Mutations in a minibinder against a RelE/ParE family toxin

The starting design is a helical minibinder of 78 residues, modelled against a type II toxin-antitoxin system RelE/ParE family toxin from Eubacteriales. All structures and binding outcomes here are computed predictions, and none is an experimental measurement.

Target sequence: MNRRDILARLWEAFDGIDIHPSMIAELMELIAESGAEQQFLKLLLSRLKYLKANGARAVSHEEFESIRDGIFSMHLSKRDFNIRILYTFLPNRNPCLLLCFYERAGKQATDYTKKIPIALKRFSEELEGYKNGEK

Starting binder: MSVLKLIKIVLAVGKLYAILSGEKDPKKAGKDVEKLYKKISSNPEKKKKVVDFEKNYGKDPDAMIEFFDELFDDDDDD

Predicted starting complex, target first:
């Protein structure tokens, strides 16, 4: 895929997506560390497209789950990376991406206990900006 | 689109493009994103550049590349 196509697809994928600045930083570091940037990006764009098309009903897909307190998790897992993205929705129903982290290798279910408060705090910041005229 | 939301999209897209173009230092790739966001969002001149870009060039990939080069290069000198 040439550079022009990549940039156009990136712009299209993030259109209609709100994203916390700290989550942007986390995402860049995780993609760069993965060593599989093309694979990671391809999966991310597929997940964002599905999330935008389905909204809250994205959880019917096994790679999306409802956690608690209005927070959901999106799974990006391949051989070279195992990532969780925590998200919710703004009042206009746009997805709002809040937190991104590596999931540990193993068979145990992900423990979101320490992550949920961080996501909720970041959502409160995005919601404040939304109310103040971010539309 | 609000200006703050546009800045975040520009940062996300521009940084992802930079990673795919050869920026491979994980510590550097995400290191300055929050600083850049605050710097752009608090600077009326930089905010105007982002708004003008969206109005004039929008989704044109070639124009976006030139815009990212100018925007990110200027911030590296701080």
């Amino acid at each position: 895929m040439n550079r022009r196509d990549i940039l156009a697809r990136l712009w299209e994928a993030f259109d209609g997506i709100d994203i916390h600045p700290s989550m942007i930083a986390e995402l860049m570091e995780l993609i760069a560390e993965s060593g599989a940037e093309q694979q990671f990006l391809k999966l991310l764009l597929s997940r964002l497209k599905y999330l935008k098309a389905n909204g809250a009903r994205a959880v019917s897909h096994e790679e999306f789950e409802s956690i608690r307190d209005g927070i959901f998790s999106m799974h990006l897992s391949k051989r070279d990376f195992n990532i969780r993205i925590l998200y919710t929705f703004l009042p206009n129903r746009n997805p709002c991406l809040l937190l991104c982290f590596y999931e540990r290798a193993g068979k145990q279910a992900t423990d979101y206990t320490k992550k949920i408060p961080i996501a909720l705090k970041r959502f409160s910041e995005e919601l404040e900006g939304y109310k103040n005229g971010e539309k | 689109m609000s200006v703050l939301k546009l800045i975040k999209i520009v940062l996300a897209v521009g940084k992802l493009y930079a990673i795919l173009s050869g920026e491979k230092d994980p510590k550097k790739a995400g290191k300055d994103v929050e600083k850049l966001y605050k710097k752009i969002s608090s600077n009326p001149e930089k905010k105007k550049k982002v708004v003008d870009f969206e109005k004039n060039y929008g989704k044109d990939p070639d124009a976006m590349i030139e815009f990212f080069d100018e925007l990110f290069d200027d911030d590296d000198d701080d």

Binder helix 1 lies along a hydrophobic target surface that includes L10, W11, F14, I24 and M28, with binder K8 forming salt bridges to target D18 and E126. Helix 2 sits beside target P21 to A25, while helix 4 and the preceding loop meet target R4, L7 and W11. Each round mutates the binder and is compared with the template, the best design so far.

Round 1. K27R+G30A changes helix 2, where K27 has no steady contact and G30 grazes target A25, M28 and E29. Computed binding goes down. R27 reaches target A32 and A30 meets target M28, but these added contacts do not explain the decline.

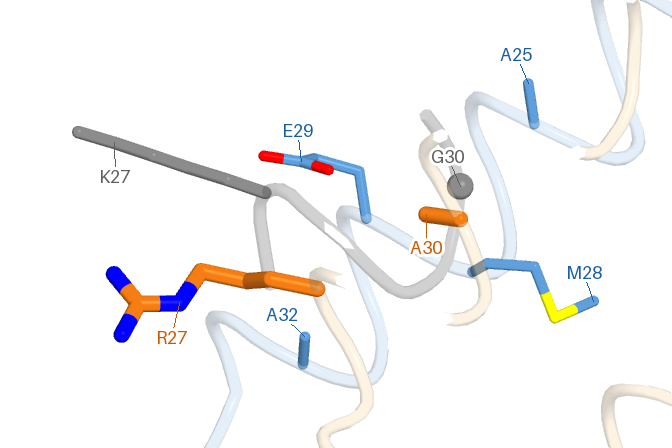
G30A and K27R near target A25, M28, E29 and A32, with old side chains gray, new ones orange and target residues blue. The close-ups each come from a single predicted structure, whose polar contacts are dashed; the discussion ignores those that don't recur across predictions.

Round 2. In L4M+A29I+E34D+Y37F, L4 is away from the interface, A29 brushes target M28, E34 hydrogen-bonds to target S22, and E34 and Y37 both touch target P21. The calculation disfavors the set. I29 meets target M28 and F37 keeps its contact, but D34 loses the hydrogen bond, perhaps because aspartate is too short.

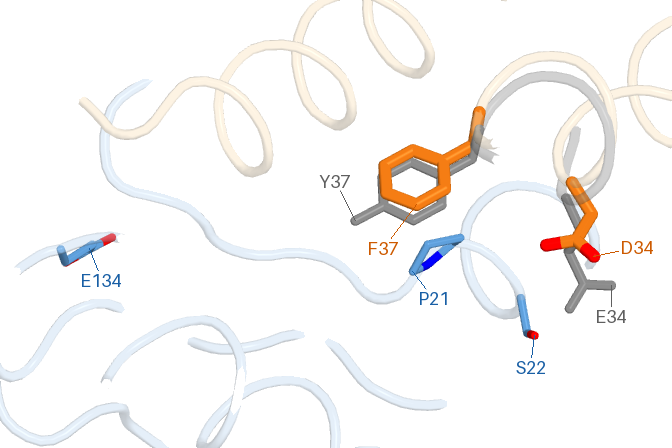
E34D and Y37F with target P21, S22 and E134.

Round 3. L4Y+V13L+L20A+K31E alters V13, which lies against target L10, W11 and F14, and L20, against target E37 and L41; L4 and K31 make little or no contact. Computed binding drops sharply. L13 keeps the same partners, but A20 hardly reaches the target and binder A12 loses target F14. Lost hydrophobic packing is a plausible cause.

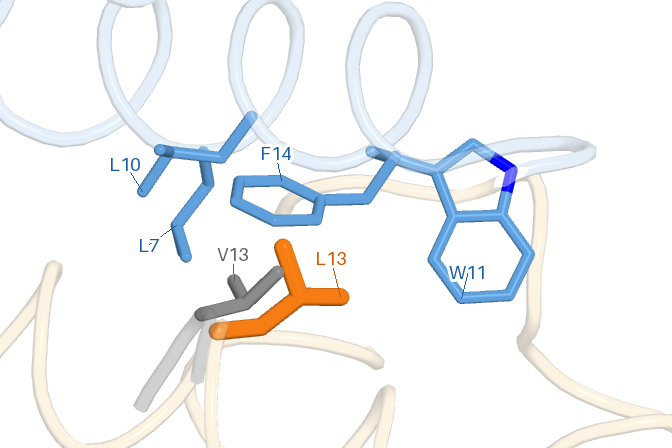
V13L with target L7, L10, W11 and F14.

Round 4. L20K+P61Q replaces the leucine beside target E37 and L41 and the loop proline resting on target R4. The pair is predicted to be very harmful, and the binder cannot be placed reliably. A charge beside target L41 or a looser loop could be responsible.

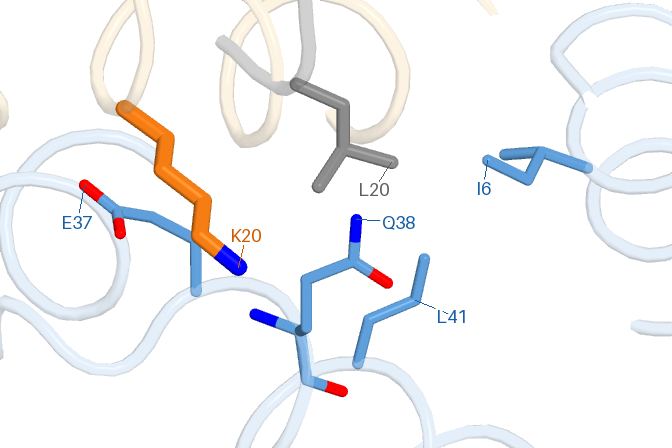
L20K near target I6, E37, Q38 and L41, with the variant overlaid on the template's pose.

Round 5. I9R+E34H changes I9, which touches target W11, and E34, which contacts target P21 and S22. Computed binding goes up, and this becomes the template. R9 lies along target W11 and F14, hydrogen-bonds to the W11 backbone and forms a salt bridge with target D15. H34 preserves the glutamate's contacts, while binder E54 gains target W11 and binder Y57 hydrogen-bonds to target E12. Arginine's long stem and charged tip seem suited to this aromatic and acidic patch, though neither mutation is tested alone.

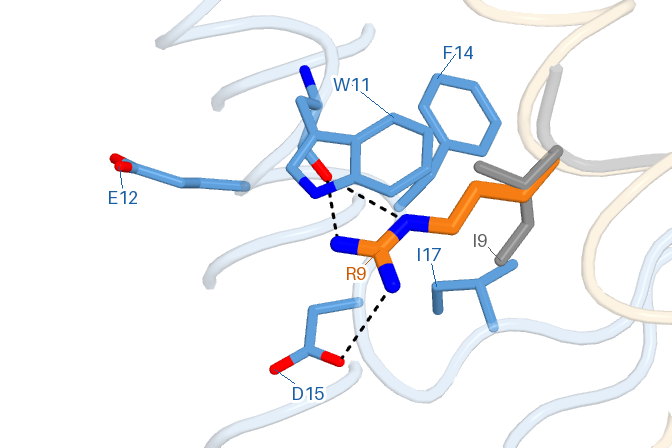
I9R with target W11, E12, F14, D15 and I17.

Round 6. V3L+P61I pairs a position outside the interface with the proline against target R4. The result is predicted to be harmful. I61 adds target A8, but the E54 contact with target W11 and the Y57 hydrogen bond to target E12 disappear, suggesting that this part of the binder shifts.

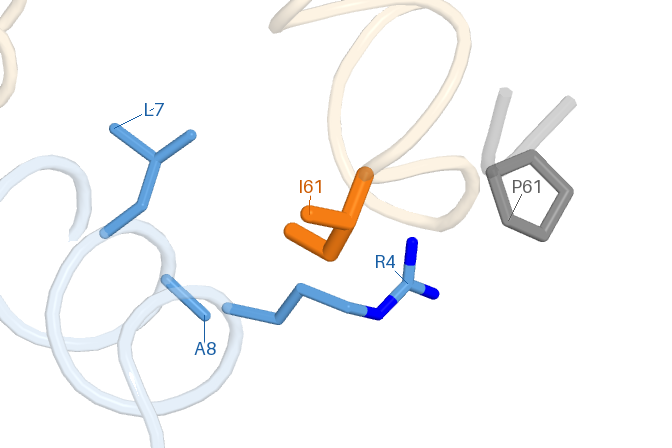
P61I with target R4, L7 and A8, the old binder overlaid on the new pose.

Round 7. For L20R+E54T, the outgoing leucine touches target E37, Q38 and L41, and the glutamate in helix 3 touches target W11. Computed binding falls. R20 trades target E37 for I6 without forming a salt bridge, and T54 keeps target W11. Binder Y57 loses target E12 and binder M64 loses target A8, which may account for the fall.

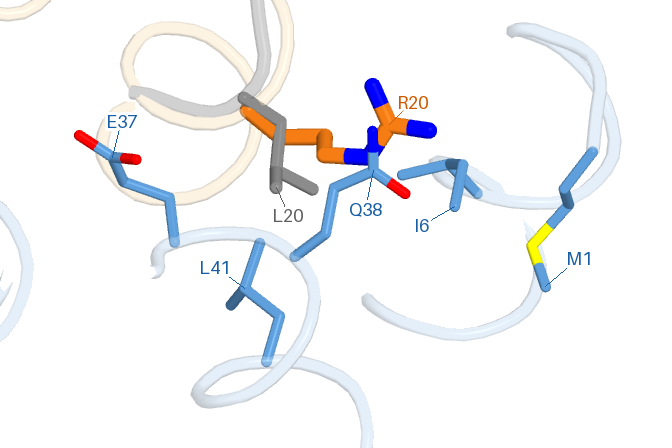
L20R with target M1, I6, E37, Q38 and L41.

Round 8. K15F+G30V replaces K15, against target M28, and the marginally contacting G30. The pair is predicted to be harmless but no improvement, so the template stays. F15 keeps target M28 and V30 meets target E29, while binder H34 loses its hydrogen bond to target S22. Both positions appear tolerant of hydrophobic side chains.

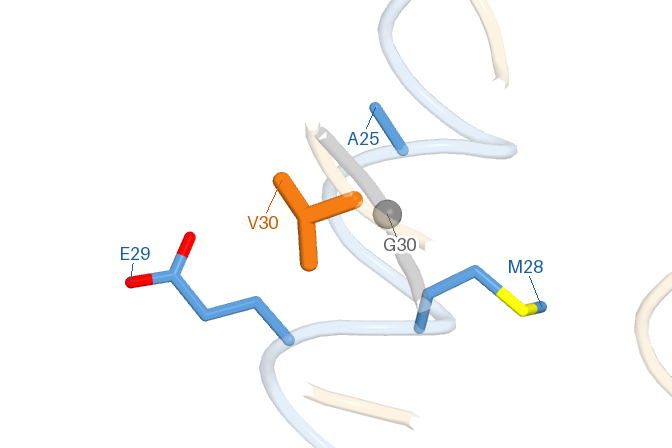
G30V with target A25, M28 and E29.

Round 9. R9I+V13I+Y17F+G30A involves R9, paired with target D15; V13, against target L10, W11 and F14; Y17, hydrogen-bonded to target R3; and G30 again. The calculation strongly disfavors it. I13 and F17 keep their packing and A30 meets target M28 and E29, but I9 retains only target F14. The polar bonds of binder R9, Y17 and Y57 all vanish, a likely source of the loss.

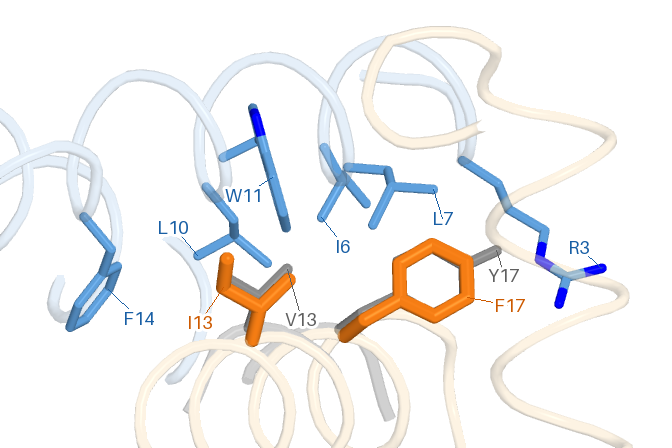
Y17F and V13I with target R3, I6, L7, L10, W11 and F14.

Round 10. K8Y+R9A replaces the helix 1 residues that form salt bridges with target D18, E126 and D15. Computed binding goes down steeply, with no dependable binding mode. Positive charge probably anchors the helix at this acidic edge, although the two mutations cannot be separated.

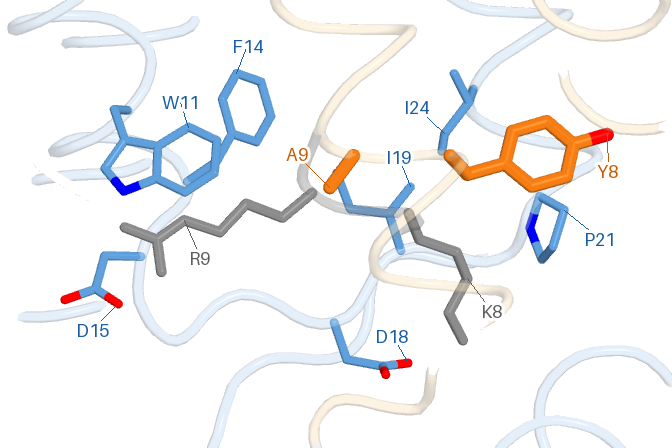
K8Y and R9A near target W11, F14, D15, D18, I19, P21 and I24.

Round 11. K5R+L11N+K15R+L16F changes the peripheral K5 and L11, K15 beside target M28, and L16 among target L10, F14, M28 and L41. The combination is predicted to be very harmful. R15 keeps target M28, while F16 exchanges target M28 and L41 for L27, I31 and L44. Contacts fade elsewhere, including binder A12 with target F14, so the larger ring may displace the helix.

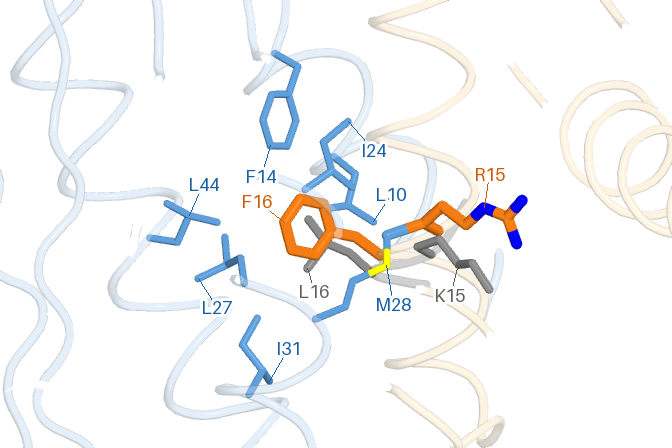
L16F and K15R with target L10, F14, I24, L27, M28, I31 and L44.

Round 12. In L6V+A12Q+Y17F+E54R, L6 grazes target W11, A12 faces target F14 and I24, Y17 bonds to target R3, and E54 touches target W11. The calculation heavily disfavors the variant and finds no trustworthy placement. A long polar glutamine in the hydrophobic site at position 12 is one possible cause.

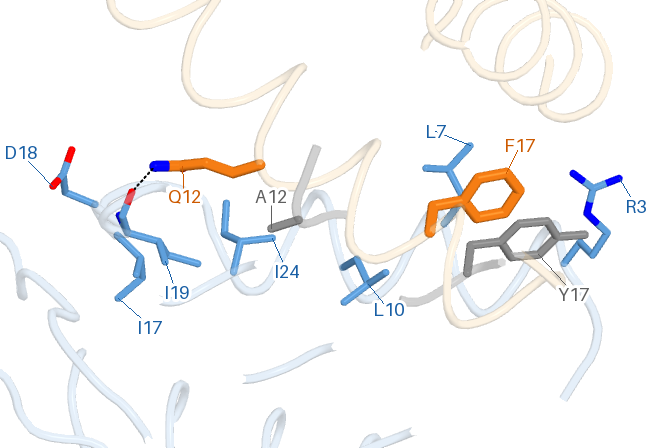
Y17F and A12Q near target R3, L7, L10, I17, D18, I19 and I24.

Round 13. L11F+Y17I+L20Y+Y37M alters L11, just within reach of target I24; Y17, against target R3, I6 and L7; L20, against target E37, Q38 and L41; and Y37, against target P21. Computed binding is much lower. Y20 hydrogen-bonds to the target M1 backbone and M37 keeps its contact, but I17 loses target R3 and binder Y57 loses target E12. Reshaping this end of helix 1 may disturb the wider fit.

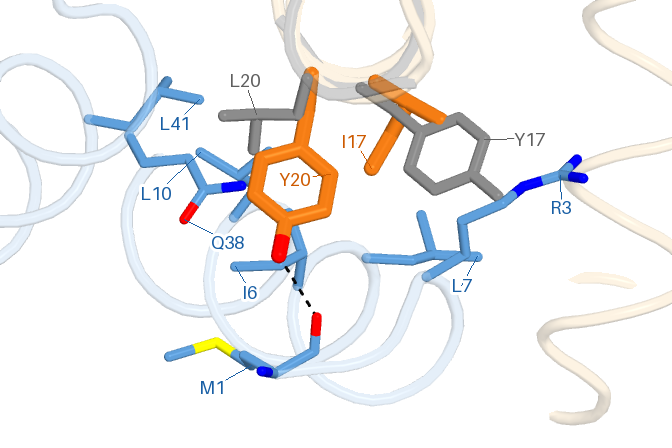
L20Y and Y17I with target M1, R3, I6, L7, L10, Q38 and L41.

Round 14. A12V+G30A+M64L+I65E changes A12, facing target F14 and I24, the marginal G30, and helix 4 residues M64 (against target L7 and A8) and I65 (against target R3 and R4). The set is predicted to be helpful and becomes the template. V12 keeps the same partners, A30 meets target A25, L64 adds target R4, and E65 forms a salt bridge with that arginine. Fuller packing and charge pairing may both contribute, despite the loss of the binder Y17 hydrogen bond to target R3.

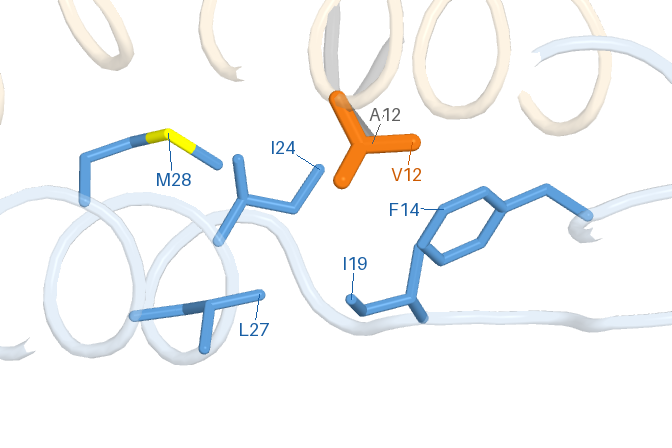
A12V with target F14, I19, I24, L27 and M28.

Round 15. S21T+P61I replaces the noncontacting S21 and P61, whose backbone now hydrogen-bonds to target R4. The calculation disfavors the pair. T21 reaches target R3 and I61 adds target A8, but the backbone bond is lost. As in round 6, binder E54 leaves target W11 and the Y57 hydrogen bond breaks, consistent with proline holding the loop in shape.

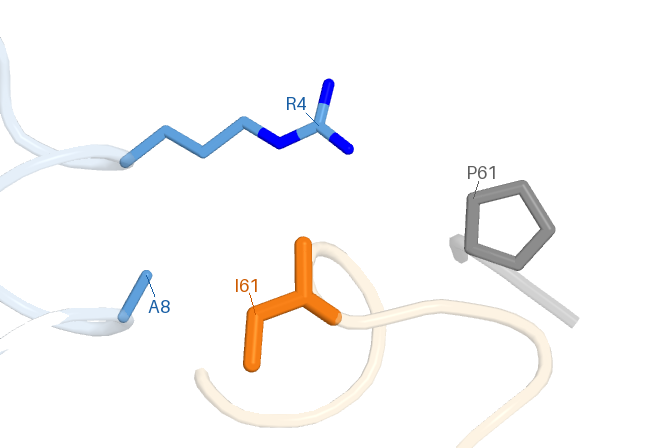
P61I with target R4 and A8, the old binder superimposed on the new pose.

Round 16. P61L+D62E changes neighbors that engage target R4 through a backbone hydrogen bond and a salt bridge, respectively. Computed binding goes down by a large margin. L61 moves to target A8, E62 touches target R4 without a salt bridge, and binder F53 and E54 lose target W11. Keeping the negative charge seems insufficient when the local geometry changes.

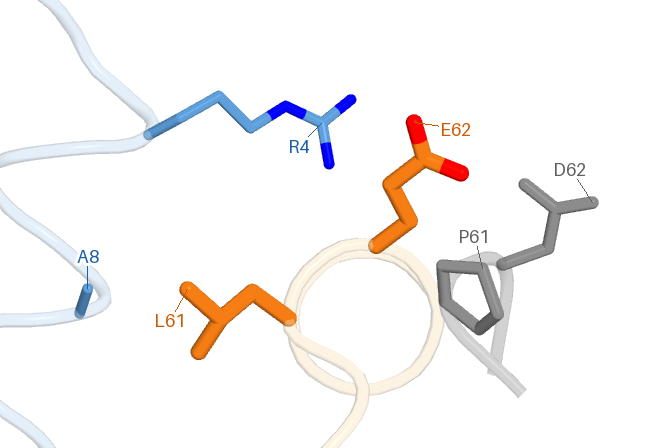
P61L and D62E with target R4 and A8, the old binder overlaid on the new pose.

Round 17. K27R+P61I combines K27, which skims target E29, with the proline bonded to target R4. It is predicted to be very harmful. R27 only brushes target E33, while I61 spreads over target R4, L7 and A8, and the hydrogen bonds from positions 57 and 61 again disappear. The contacts do not explain why the decline exceeds that of round 15.

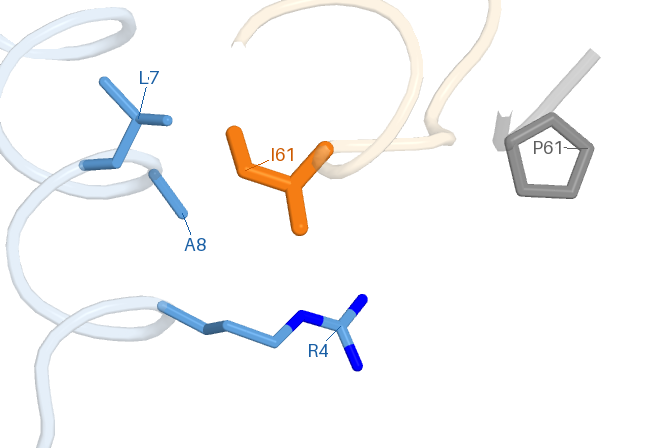
P61I with target R4, L7 and A8, the old binder placed on the new pose.

Round 18. S2T+L16K+I19V+A30M alters the peripheral S2; L16, among target L10, F14, M28 and L41; I19, against target M28, I31, A32 and E37; and A30, beside target A25. The calculation strongly disfavors it, leaving the binder's position uncertain. Burying a lysine at position 16 is the likeliest problem, though it is not isolated.

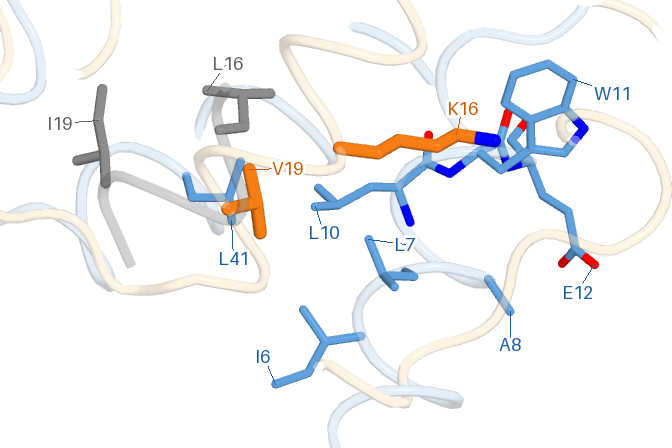
L16K and I19V with target I6, L7, A8, L10, W11, E12 and L41, the variant overlaid on the template's pose.

The best design is the round 14 template, which carries I9R+A12V+G30A+E34H+M64L+I65E. Its interface is modelled with confidence, and its computed binding exceeds that of the start.

Final binder: MSVLKLIKRVLVVGKLYAILSGEKDPKKAAKDVHKLYKKISSNPEKKKKVVDFEKNYGKDPDALEEFFDELFDDDDDD

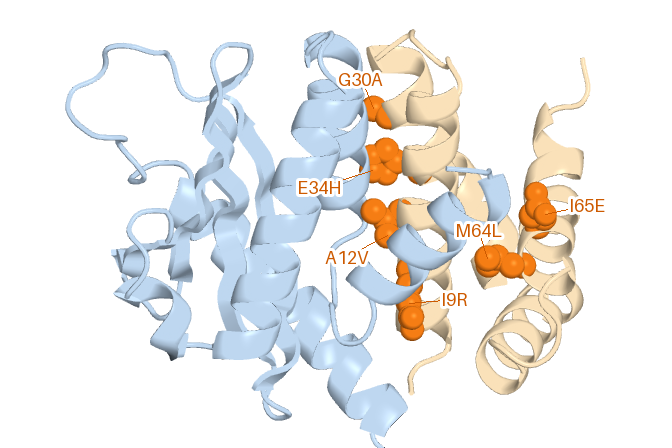
The final complex, with the target pale blue, the binder pale orange and side chains that differ from the start as orange spheres.

Because mutations come in groups, preferences at single positions remain inferences. The predictions favor an aliphatic face on binder helix 1, with V12, V13, L16, I19 and L20 covering the target surface from L10, W11 and F14 to M28 and L41, and Y17 against target R3, I6 and L7. They favor complementary charges at either side: binder K8 and R9 for target D18, E126 and D15, and binder D62, E65 and D69 for target R4 and R3. Binder P61 appears to support the neighboring contacts of E54 and Y57 with target W11 and E12, while positions 15 and 30 look more permissive.

The predictions argue against removing the positive charges at binder positions 8 and 9, putting polar or charged side chains at 12, 16 or 20, introducing aromatic rings at 16 or 20, and replacing P61, even with a residue that touches more of the target.